Formylmethanofuran dehydrogenase and a nanobody: replacements at one binding site, trial by trial

The target is formylmethanofuran dehydrogenase from Candidatus Methanollivieraceae, an enzyme of the pathway by which methanogenic archaea turn carbon dioxide into methane. The chain used here may be only one domain of it. The binder is a nanobody of 122 residues, and both chains are numbered sequentially from their first residue. All structures and all verdicts on binding below were computed by models; nothing was measured.

Target: MTFDLTIVTYEDRDIFREEDIFSESYIERAAVIELDEEEMKRYGVSEGENILLHNDDGEVVVKVKRSEEEGGGIGYMPRSPWSSILLSEETKGGILGYKHIKVNAKKTNAPVTDLKVLFK

Starting binder: QVQLVESGGGLVQAGGSLRLSCAASGRTSRAKAIGWFRQAPGKERDIVAAIFLPDDFIYYADSVKGRFTISRDNAKNTVYLQMNSLKPEDTAVYYCNANISLYREADITNSWGQGTQVTVSS

Folding the sequences together gives this model.
């Protein structure tokens, strides 16, 4: 099942300052998308499951976390190497700041995207 | 199609500095990541530093933190590795690699350069 989301990114101080972006603890905090419970129900996804996000700029697999924020068709992601995959210089508009990133999403059994695999 | 050319290697005494360049030709506006790797004789190729675009998240290997700095100049389609306080253990062939998404997401291309030799004498 494929569904549409608009991703709103936010800055997390700890994620932005971390130096070891390949560590498991960093991946657990940064490679996530936050969906409210109604959206999770609607799309048949649960917290802890992985989803593939895809648009014209790229594709990335991240883990679902439950969001406290209400918002139909909206997902929240911390700015990170994973959210950057869904952007390019052409679509960024202004280099930092609030953006609406349009994606198609689907549940997947694939693991969270390993950033090292981008070099192979 | 993208080609990468490394330059700036050479022979330098321990404690010295070098600046490596990775110049890209072709369409690079959709590059997702650019990394520096190195390979010493008889060893596997290891990641040294990487920059993840467009937000510029940066990784450094523990062995080079505080000594090496990765940076980029979009106007020149070039990524740099500034290498300070060089040690004999940094002796290797240095390569750059880029992950580049073409117009369609299914057309992701990896490109490796030919490498540039860095030799640090004691």
């Amino acid at each position: 099942m494929t569904f549409d989301l608009t991703i709103v990114t936010y800055e997390d101080r700890d994620i932005f300052r971390e130096e070891d972006i390949f560590s498991e603890s960093y991946i657990e905090r940064a490679a996530v998308i936050e969906l409210d419970e109604e959206e999770m129900k609607r799309y048949g996804v649960s917290e802890g499951e992985n989803i593939l996000l895809h648009n014209d700029d790229g594709e990335v697999v991240v883990k679902v976390k439950r969001s406290e924020e209400e918002g139909g068709g909206i997902g929240y992601m911390p700015r990170s190497p994973w959210s950057s995959i869904l952007l390019s210089e052409e679509t960024k508009g202004g280099i930092l700041g609030y953006k609406h990133i349009k994606v198609n999403a689907k549940k997947t059994n694939a693991p969270v995207t390993d950033l090292k695999v981008l070099f192979k | 199609q993208v080609q990468l050319v490394e330059s700036g290697g050479g022979l330098v005494q321990a404690g010295g500095s070098l600046r490596l360049s990775c110049a890209a030709s072709g369409r690079t506006s959709r590059a997702k990541a650019i990394g520096w790797f190195r390979q010493a004789p008889g060893k596997e190729r290891d990641i040294v530093a990487a920059i993840f675009l467009p937000d510029d998240f940066i990784y450094y290997a523990d062995s080079v933190k505080g000594r090496f700095t990765i940076s980029r100049d979009n106007a020149k389609n070039t990524v740099y590795l500034q290498m300070n306080s060089l040690k004999p253990e940094d002796t290797a062939v240095y390569y750059c690699n880029a992950n580049i998404s073409l117009y369609r997401e299914a057309d992701i291309t990896n490109s490796w350069g030919q490498g540039t030799q860095v030799t640090v004498s004691s």

The site on the target has a greasy pocket and a polar rim. The pocket is formed by I21, F22, P81, L115, L118 and F119, with F16 close by. Around it lie the basic residues R79 and K92, the acidic E19, D20 and E89, and a strand and turn running from H54 through D56 and D57 to E59. In the starting binder, F52 in CDR2 filled the pocket, flanked by F57 and Y59. D55 formed a salt bridge with the target's R79, while R30 and K32 in CDR1 reached the D57 side. CDR3 touched L118 through N99 and N110, and H54 through E105. Each trial below changed the current lead, which at first was this starting binder.

The first trial combined K to S at position 32, I to L at 34, D to L at 55 and N to F at 110. K32 had hydrogen-bonded to the backbone of D57, I85 and L87, D55 had bridged to R79, N110 had bonded to the backbone of L118, and I34 had only grazed F119. Assuming the binder acquired all four, the complex was predicted to be less stable, so the lead stayed. L55 now lay against R79, S84, L87 and Y98, but S32 and F110 held no steady contact. Lost polar and charged contacts probably outweighed the new greasy ones.

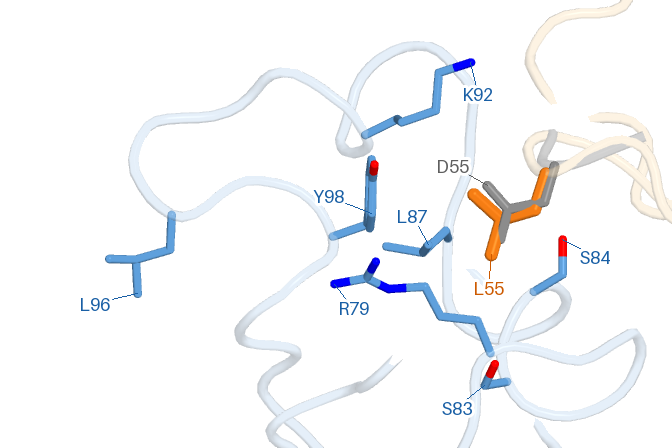
Close-up of D to L at position 55, old side chain gray, new one orange, and target residues including R79, S84, L87 and Y98 in blue. The close-ups each come from a single predicted structure, whose polar contacts are dashed; the text counts only contacts that most of the models share.

The second trial made one replacement, Y to R at position 59 in CDR2, where the tyrosine had packed on I21 and F22. The change was predicted to compromise affinity for the target, and the lead was kept. R59 still touched both residues and added a salt bridge with D20. That bridge apparently did not repay the loss of an aromatic ring beside two greasy residues.

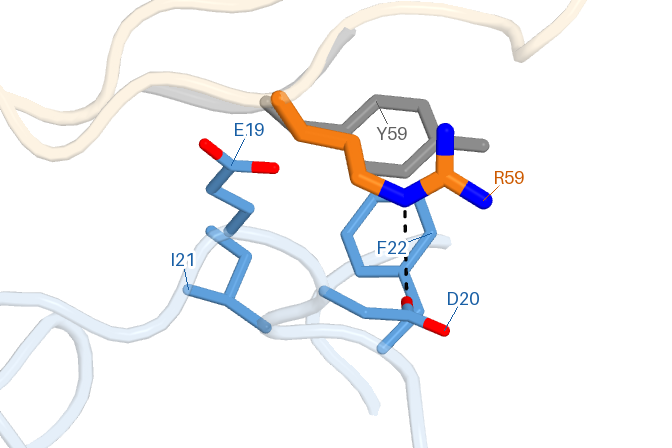
Close-up of Y to R at position 59, with target residues E19, D20, I21 and F22.

The third trial joined R to A at position 27, P to V at 54 and E to P at 105. R27 had made only marginal contact with E90, P54 had packed on S84, L87 and K92, and E105 had hydrogen-bonded to H54. For this set, predicted binding was much lower, and the lead did not change. V54 kept much of its packing and gained a backbone hydrogen bond to K92, but P105 touched nothing steadily. F52 also lost its contacts with F22 and F119, and that weaker filling of the pocket may be part of the cause.

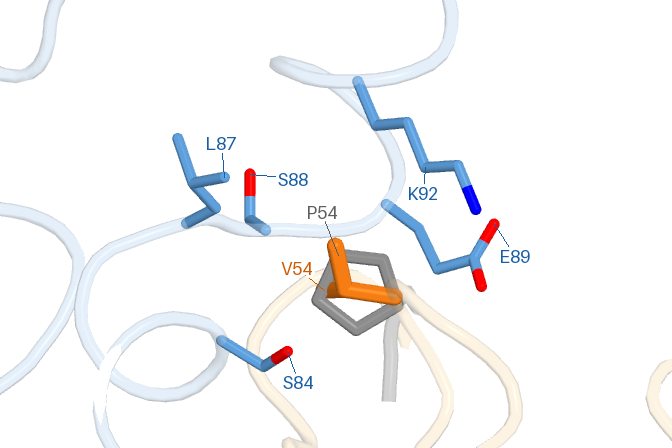
Close-up of P to V at position 54, with target residues S84, L87, S88, E89 and K92.

The fourth trial brought R to S at position 30, P to G at 54, N to L at 99 and E to T at 105. In the lead, R30 paired with D57, P54 packed on the S84 to K92 helix, N99 bonded to the backbone of L118, and E105 held H54. With these replacements the complex was modelled as less stable, and the lead stood. The binder shifted on the target. S30 and T105 lost their contacts and G54 was left with marginal ones, while L99 packed on L118 and F119. Glycine has no side chain to pack with, which may have contributed.

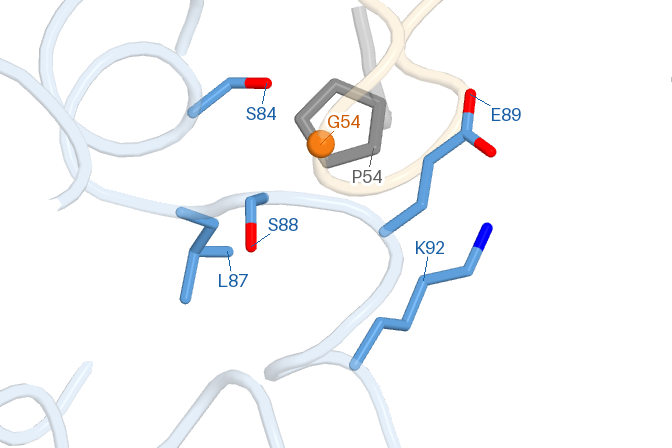
Close-up of P to G at position 54, with target residues S84, L87, S88, E89 and K92.

The fifth trial put H for S at position 29, N for D at 55 and E for Y at 59. S29 had sat at the edge of E89 and E90, D55 had bridged to R79, and Y59 had covered I21 and F22. Together they were predicted to compromise affinity severely, and the lead remained. The model could not settle on a placement, so no new contacts can be read. Asparagine lacks the charge that paired with R79, and glutamate is a poor match for a greasy patch; either could matter.

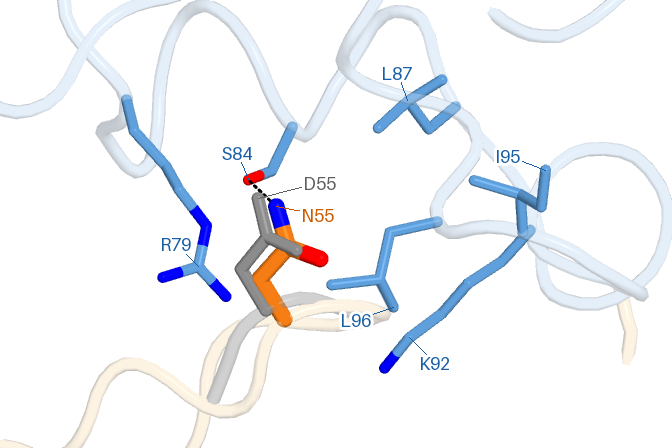
Close-up of D to N at position 55, with target residues including R79, S84, L87 and K92.

The sixth trial made R to L at position 30, P to F at 54, D to S at 55 and Y to H at 103. R30 and D55 had supplied the salt bridges to D57 and R79, P54 had packed on S84, L87 and K92, and Y103 had lightly touched D56. Binding was expected to be much lower, and the lead was retained. The binder moved again: F54 packed on L87, S88 and E89, and K65 found a salt bridge with E19, but L30 and H103 had no steady contact and S55 only a slight one. Losing two charged pairings is a plausible reason.

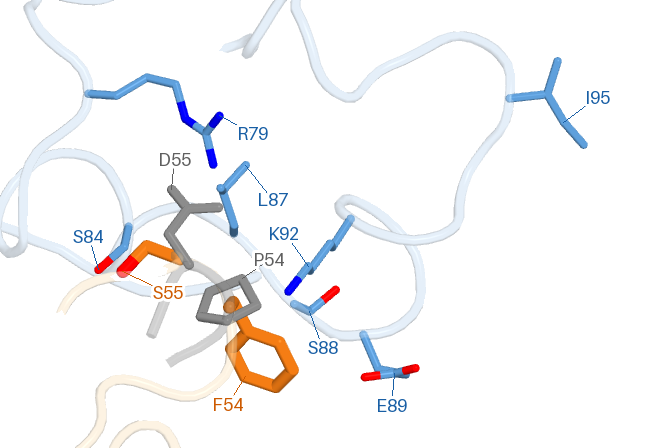
Close-up of P to F at position 54 and D to S at position 55, with target residues including R79, S84, L87, S88, E89 and K92.

The seventh trial set D for R at position 30, H for F at 52, D for E at 105 and I for N at 110. It altered F52, the residue at the centre of the pocket, along with the contacts to D57, H54 and the backbone of L118. If the binder took on all four, the complex was predicted to be far less stable; the lead was unchanged. Again no placement could be trusted. Histidine is more polar than phenylalanine and so suits this pocket less well, though the trial cannot separate it from the others.

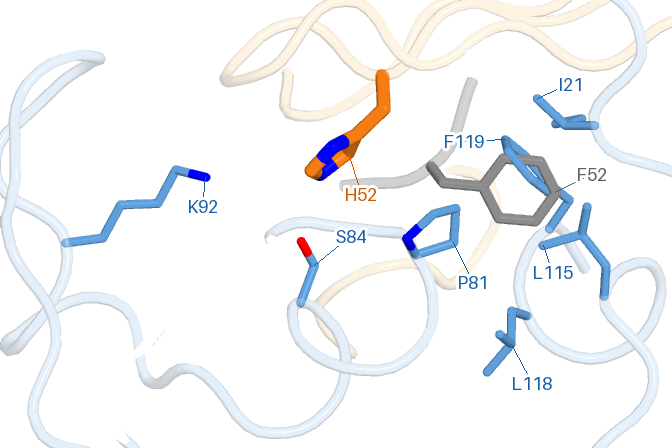
Close-up of F to H at position 52, with target residues including I21, P81, L115, L118 and F119.

The eighth trial was a single change, S to F at position 101 in CDR3, where the serine had scarcely met D57. It was predicted to boost affinity for the target, and F101 was carried forward in a new lead. The phenylalanine packed on D57, G58 and E59, and D55 gained a backbone hydrogen bond to S84. The likely reason is size: a broad ring covers a stretch of strand that serine could not.

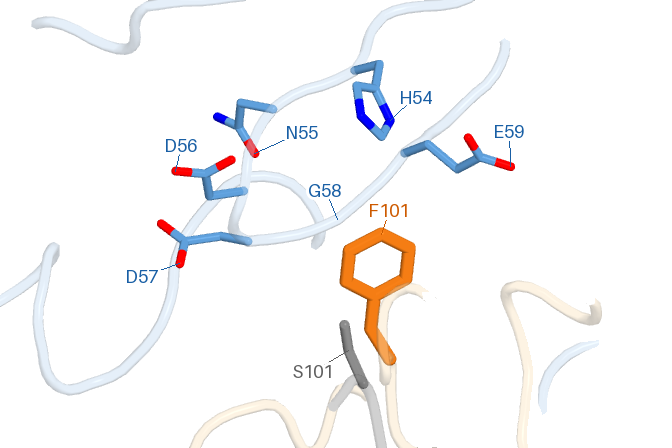
Close-up of S to F at position 101, with target residues H54, N55, D56, D57, G58 and E59.

The ninth trial tested N to L at position 99 alone. N99 had hydrogen-bonded to the backbone of L118 and packed on it. Predicted binding held steady, and the lead was kept as it was. L99 packed on L118 and F119, while R30 lost its bridge to D57 and F52 its contact with L118. Added greasy contact may have roughly balanced the polar losses.

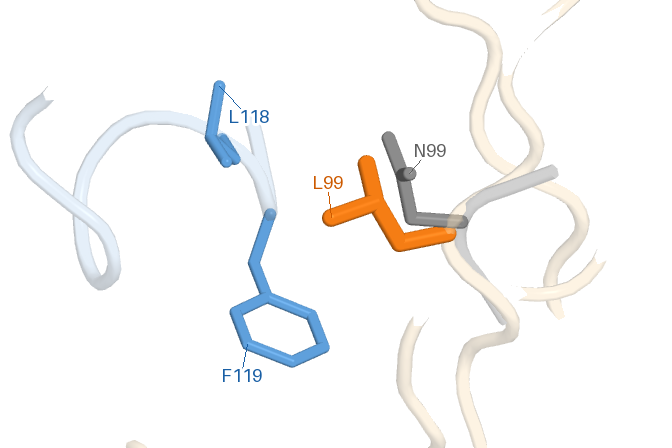
Close-up of N to L at position 99, with target residues L118 and F119.

The tenth trial combined L to M at position 53, F to V at 57, Y to T at 59 and Y to T at 103. L53 had made a backbone hydrogen bond to S84, F57 had packed on F16, R79, S80 and P81, Y59 on I21 and F22, and Y103 on D56. Assuming all four were present, the complex was computed to be far less stable, and the lead held. V57 lost F16, T59 lost F22, and T103 had no steady contact. F52 also let go of F22 and L115. Trading two aromatic rings for small side chains beside the pocket probably hurt.

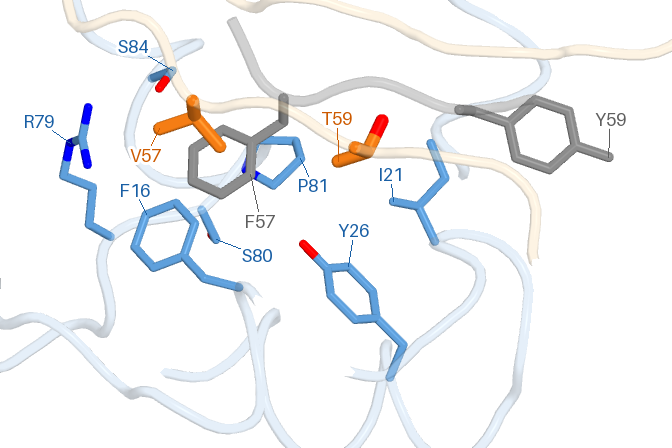
Close-up of F to V at position 57 and Y to T at position 59, with target residues including F16, I21, R79, S80 and P81.

The eleventh trial introduced R to H at position 30, Y to W at 59, L to V at 102 and I to A at 108. R30 had paired with D57 and E90, and Y59 had packed on I21 and F22; L102 had no steady contact and I108 only a faint one with L118. The set was predicted to boost affinity, and all four replacements entered the new lead. H30 kept a hydrogen bond to D57, and W59 stayed on I21 and F22. Tryptophan's larger aromatic surface may have helped, but no variant isolates it.

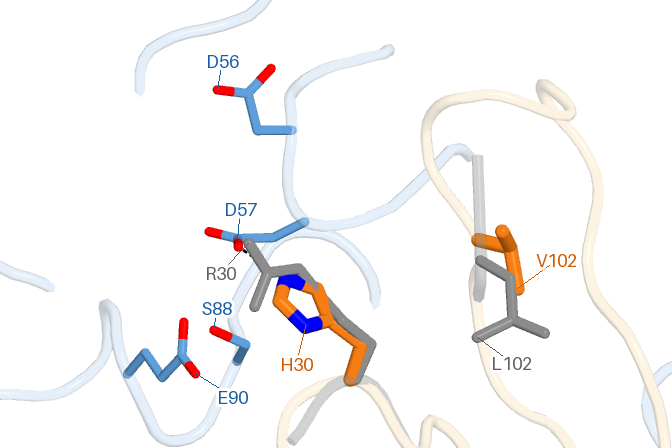
Close-up of R to H at position 30 and L to V at position 102, with target residues D56, D57, S88 and E90.

The twelfth trial changed K to E at position 32, A to G at 33, D to L at 55 and Y to H at 103. K32 had bonded to the backbone of D57, I85 and L87, A33 had packed on F119, D55 had bridged to R79, and Y103 had by now settled on H54, N55 and D56. For this combination, binding was predicted to be much lower, so the lead stayed. No dependable placement emerged. One likely problem is E32, which puts a negative charge near the acidic D57.

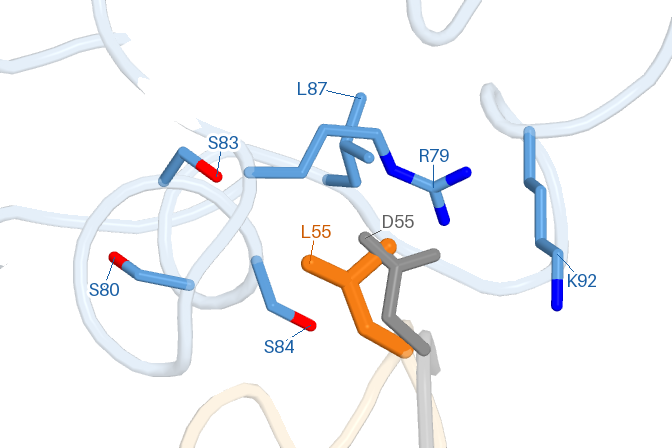
Close-up of D to L at position 55, the variant laid onto the earlier design's pose, with target residues including R79, S80, S84, L87 and K92.

The thirteenth trial swapped L for I at position 53, whose backbone hydrogen-bonded to S84. The complex was predicted to be as stable as before, and the lead kept its leucine. The backbone bond survived. The two side chains are equal in size and similarly greasy, which fits the result.

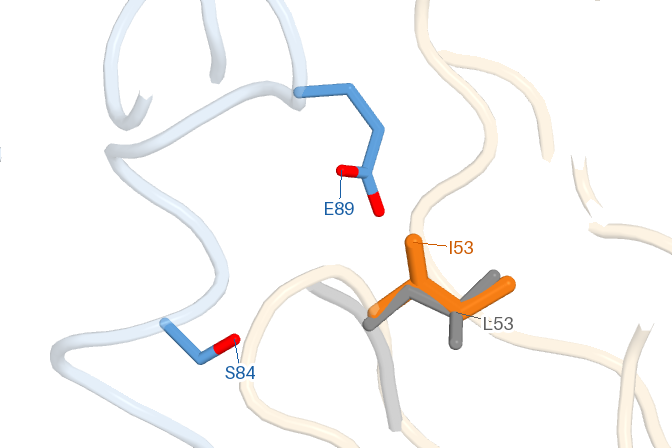
Close-up of L to I at position 53, with target residues S84 and E89.

The fourteenth trial made I to K at position 58, N to Y at 99, Y to N at 103 and N to T at 110. I58 had only brushed E19 and I21; N99 and N110 had both bonded to the backbone of L118, and Y103 had covered H54, N55 and D56. The set was predicted to compromise affinity, and the lead was not replaced. Y99 still packed on L118, but N103 and T110 had no steady contact and H30 came away from D57. The smaller side chains at 103 and 110 may simply reach too little.

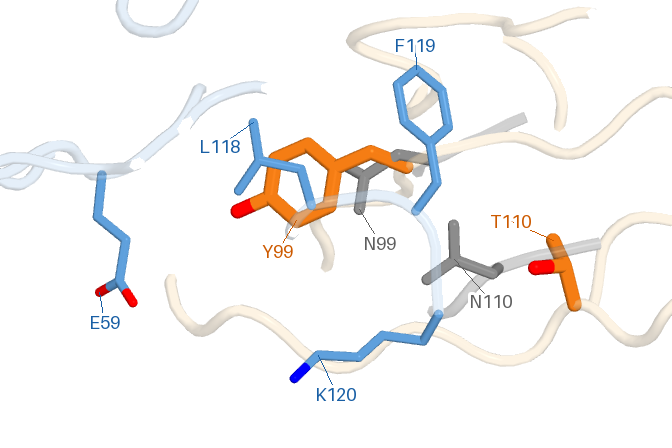
Close-up of N to Y at position 99 and N to T at position 110, with target residues E59, L118, F119 and K120.

The fifteenth trial joined S to F at position 29, F to I at 57 and Y to H at 103. S29 had touched S88, E89 and E90 lightly, F57 had packed on F16, R79, S80, P81 and S84, and Y103 on H54, N55 and D56. Predicted binding was much lower, and the lead remained. I57 kept only S80 and P81, H103 kept only D56, and F29 held nothing steadily. Loss of the ring at 57 is a reasonable suspect.

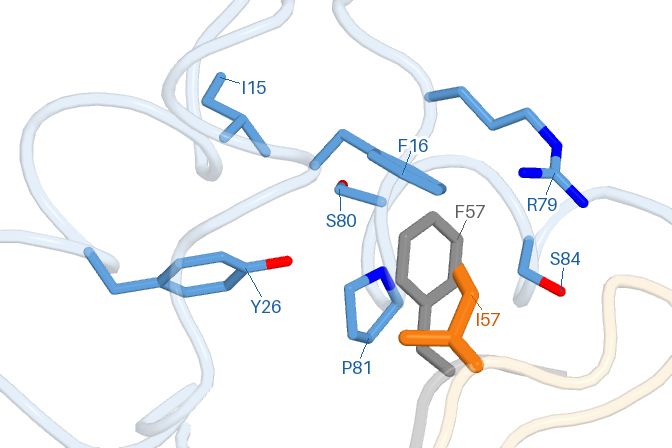
Close-up of F to I at position 57, with target residues including F16, R79, S80, P81 and S84.

The sixteenth trial placed A for G at position 35, R for F at 101 and L for Y at 103. G35 had skimmed F119, F101 had packed on D56 to E59, and Y103 on H54, N55 and D56. With these changes the complex was modelled as less stable, and the lead was retained. A35 packed on F119, but R101 kept only D57 and G58, with no salt bridge despite the acidic surroundings, and L103 barely reached D56. Lost aromatic surface along the strand is the likeliest explanation.

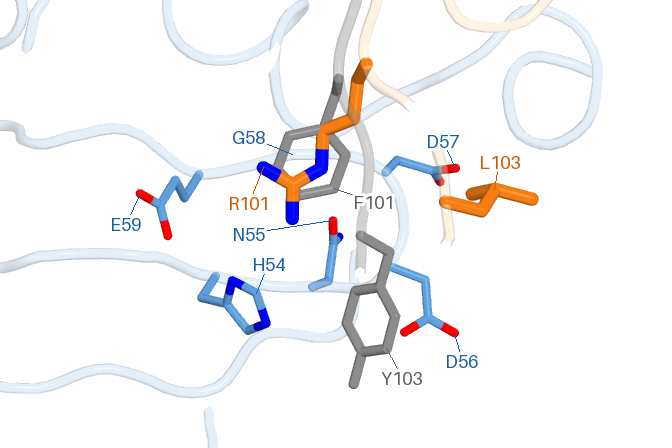
Close-up of F to R at position 101 and Y to L at position 103, with target residues H54, N55, D56, D57, G58 and E59.

The seventeenth trial combined H to N at position 30, Y to H at 103 and E to A at 105. H30 had hydrogen-bonded to D57, Y103 had packed on H54, N55 and D56, and E105 no longer had a steady contact. Together they were predicted to boost affinity, and all three were carried into a new lead. N30 still packed on D57, H103 made a backbone hydrogen bond to H54, A105 packed on E59, and R104 gained a salt bridge with E59. Removing a negative charge near E59 may have helped, though the three changes were never separated.

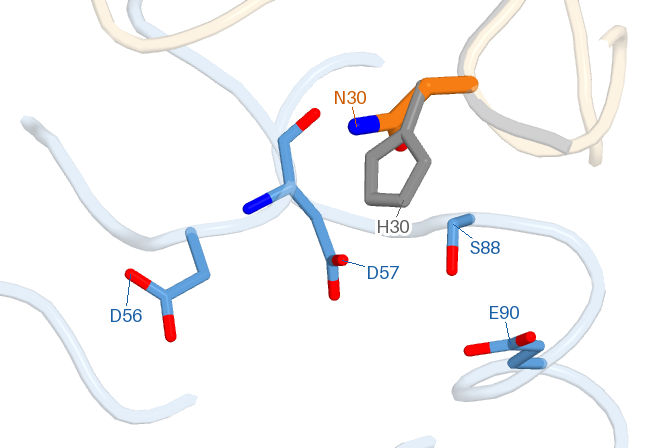
Close-up of H to N at position 30, with target residues D56, D57, S88 and E90.

That lead is the best design overall, predicted to bind far better than the starting binder. It differs at seven positions: N30, W59, F101, V102, H103, A105 and A108.

Best binder: QVQLVESGGGLVQAGGSLRLSCAASGRTSNAKAIGWFRQAPGKERDIVAAIFLPDDFIWYADSVKGRFTISRDNAKNTVYLQMNSLKPEDTAVYYCNANIFVHRAADATNSWGQGTQVTVSS

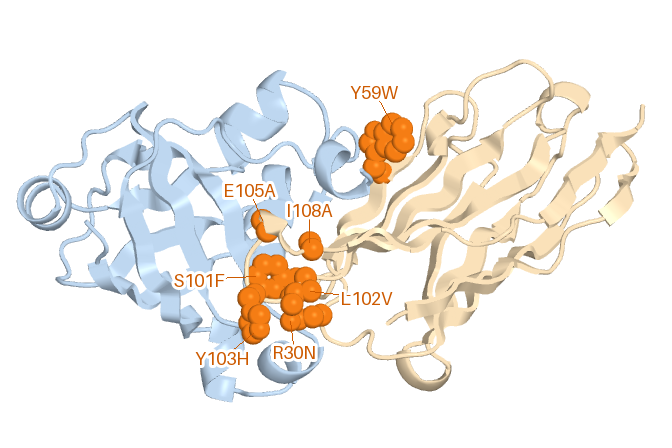
The whole complex of the best design, target pale blue and binder pale orange, with the side chains that differ from the start as orange spheres.

What the predictions favor at this site is, first, an aromatic core in CDR2. F52 fills the pocket of I21, F22, P81, L115, L118 and F119. F57 lies beside it, and valine or isoleucine there came only in sets that fared much worse. Position 59 favors a large aromatic over I21 and F22: arginine alone weakened predicted binding despite its new salt bridge. An acid at 55 suits R79, since every set that removed it lost ground, and P54 is best left to pack against the S84 to K92 helix. K32, which bonds to the target's backbone near D57, also looks worth keeping.

In CDR3, a phenylalanine at 101 is the clearest single gain, lying along D57, G58 and E59. Position 99 tolerates asparagine or leucine against L118, while N110 is safer kept for its bond to that residue's backbone. Position 103 remains uncertain, because histidine appeared in both failing and successful sets. Position 30 accepted histidine or asparagine beside D57, whereas serine, leucine and aspartate appeared only in weaker sets. Near E59, the predictions lean towards a small neutral residue at 105 with R104 free to pair. What to avoid is polar or shrunken side chains at the pocket, acids facing D57 or E59, and the loss of D55's charge opposite R79.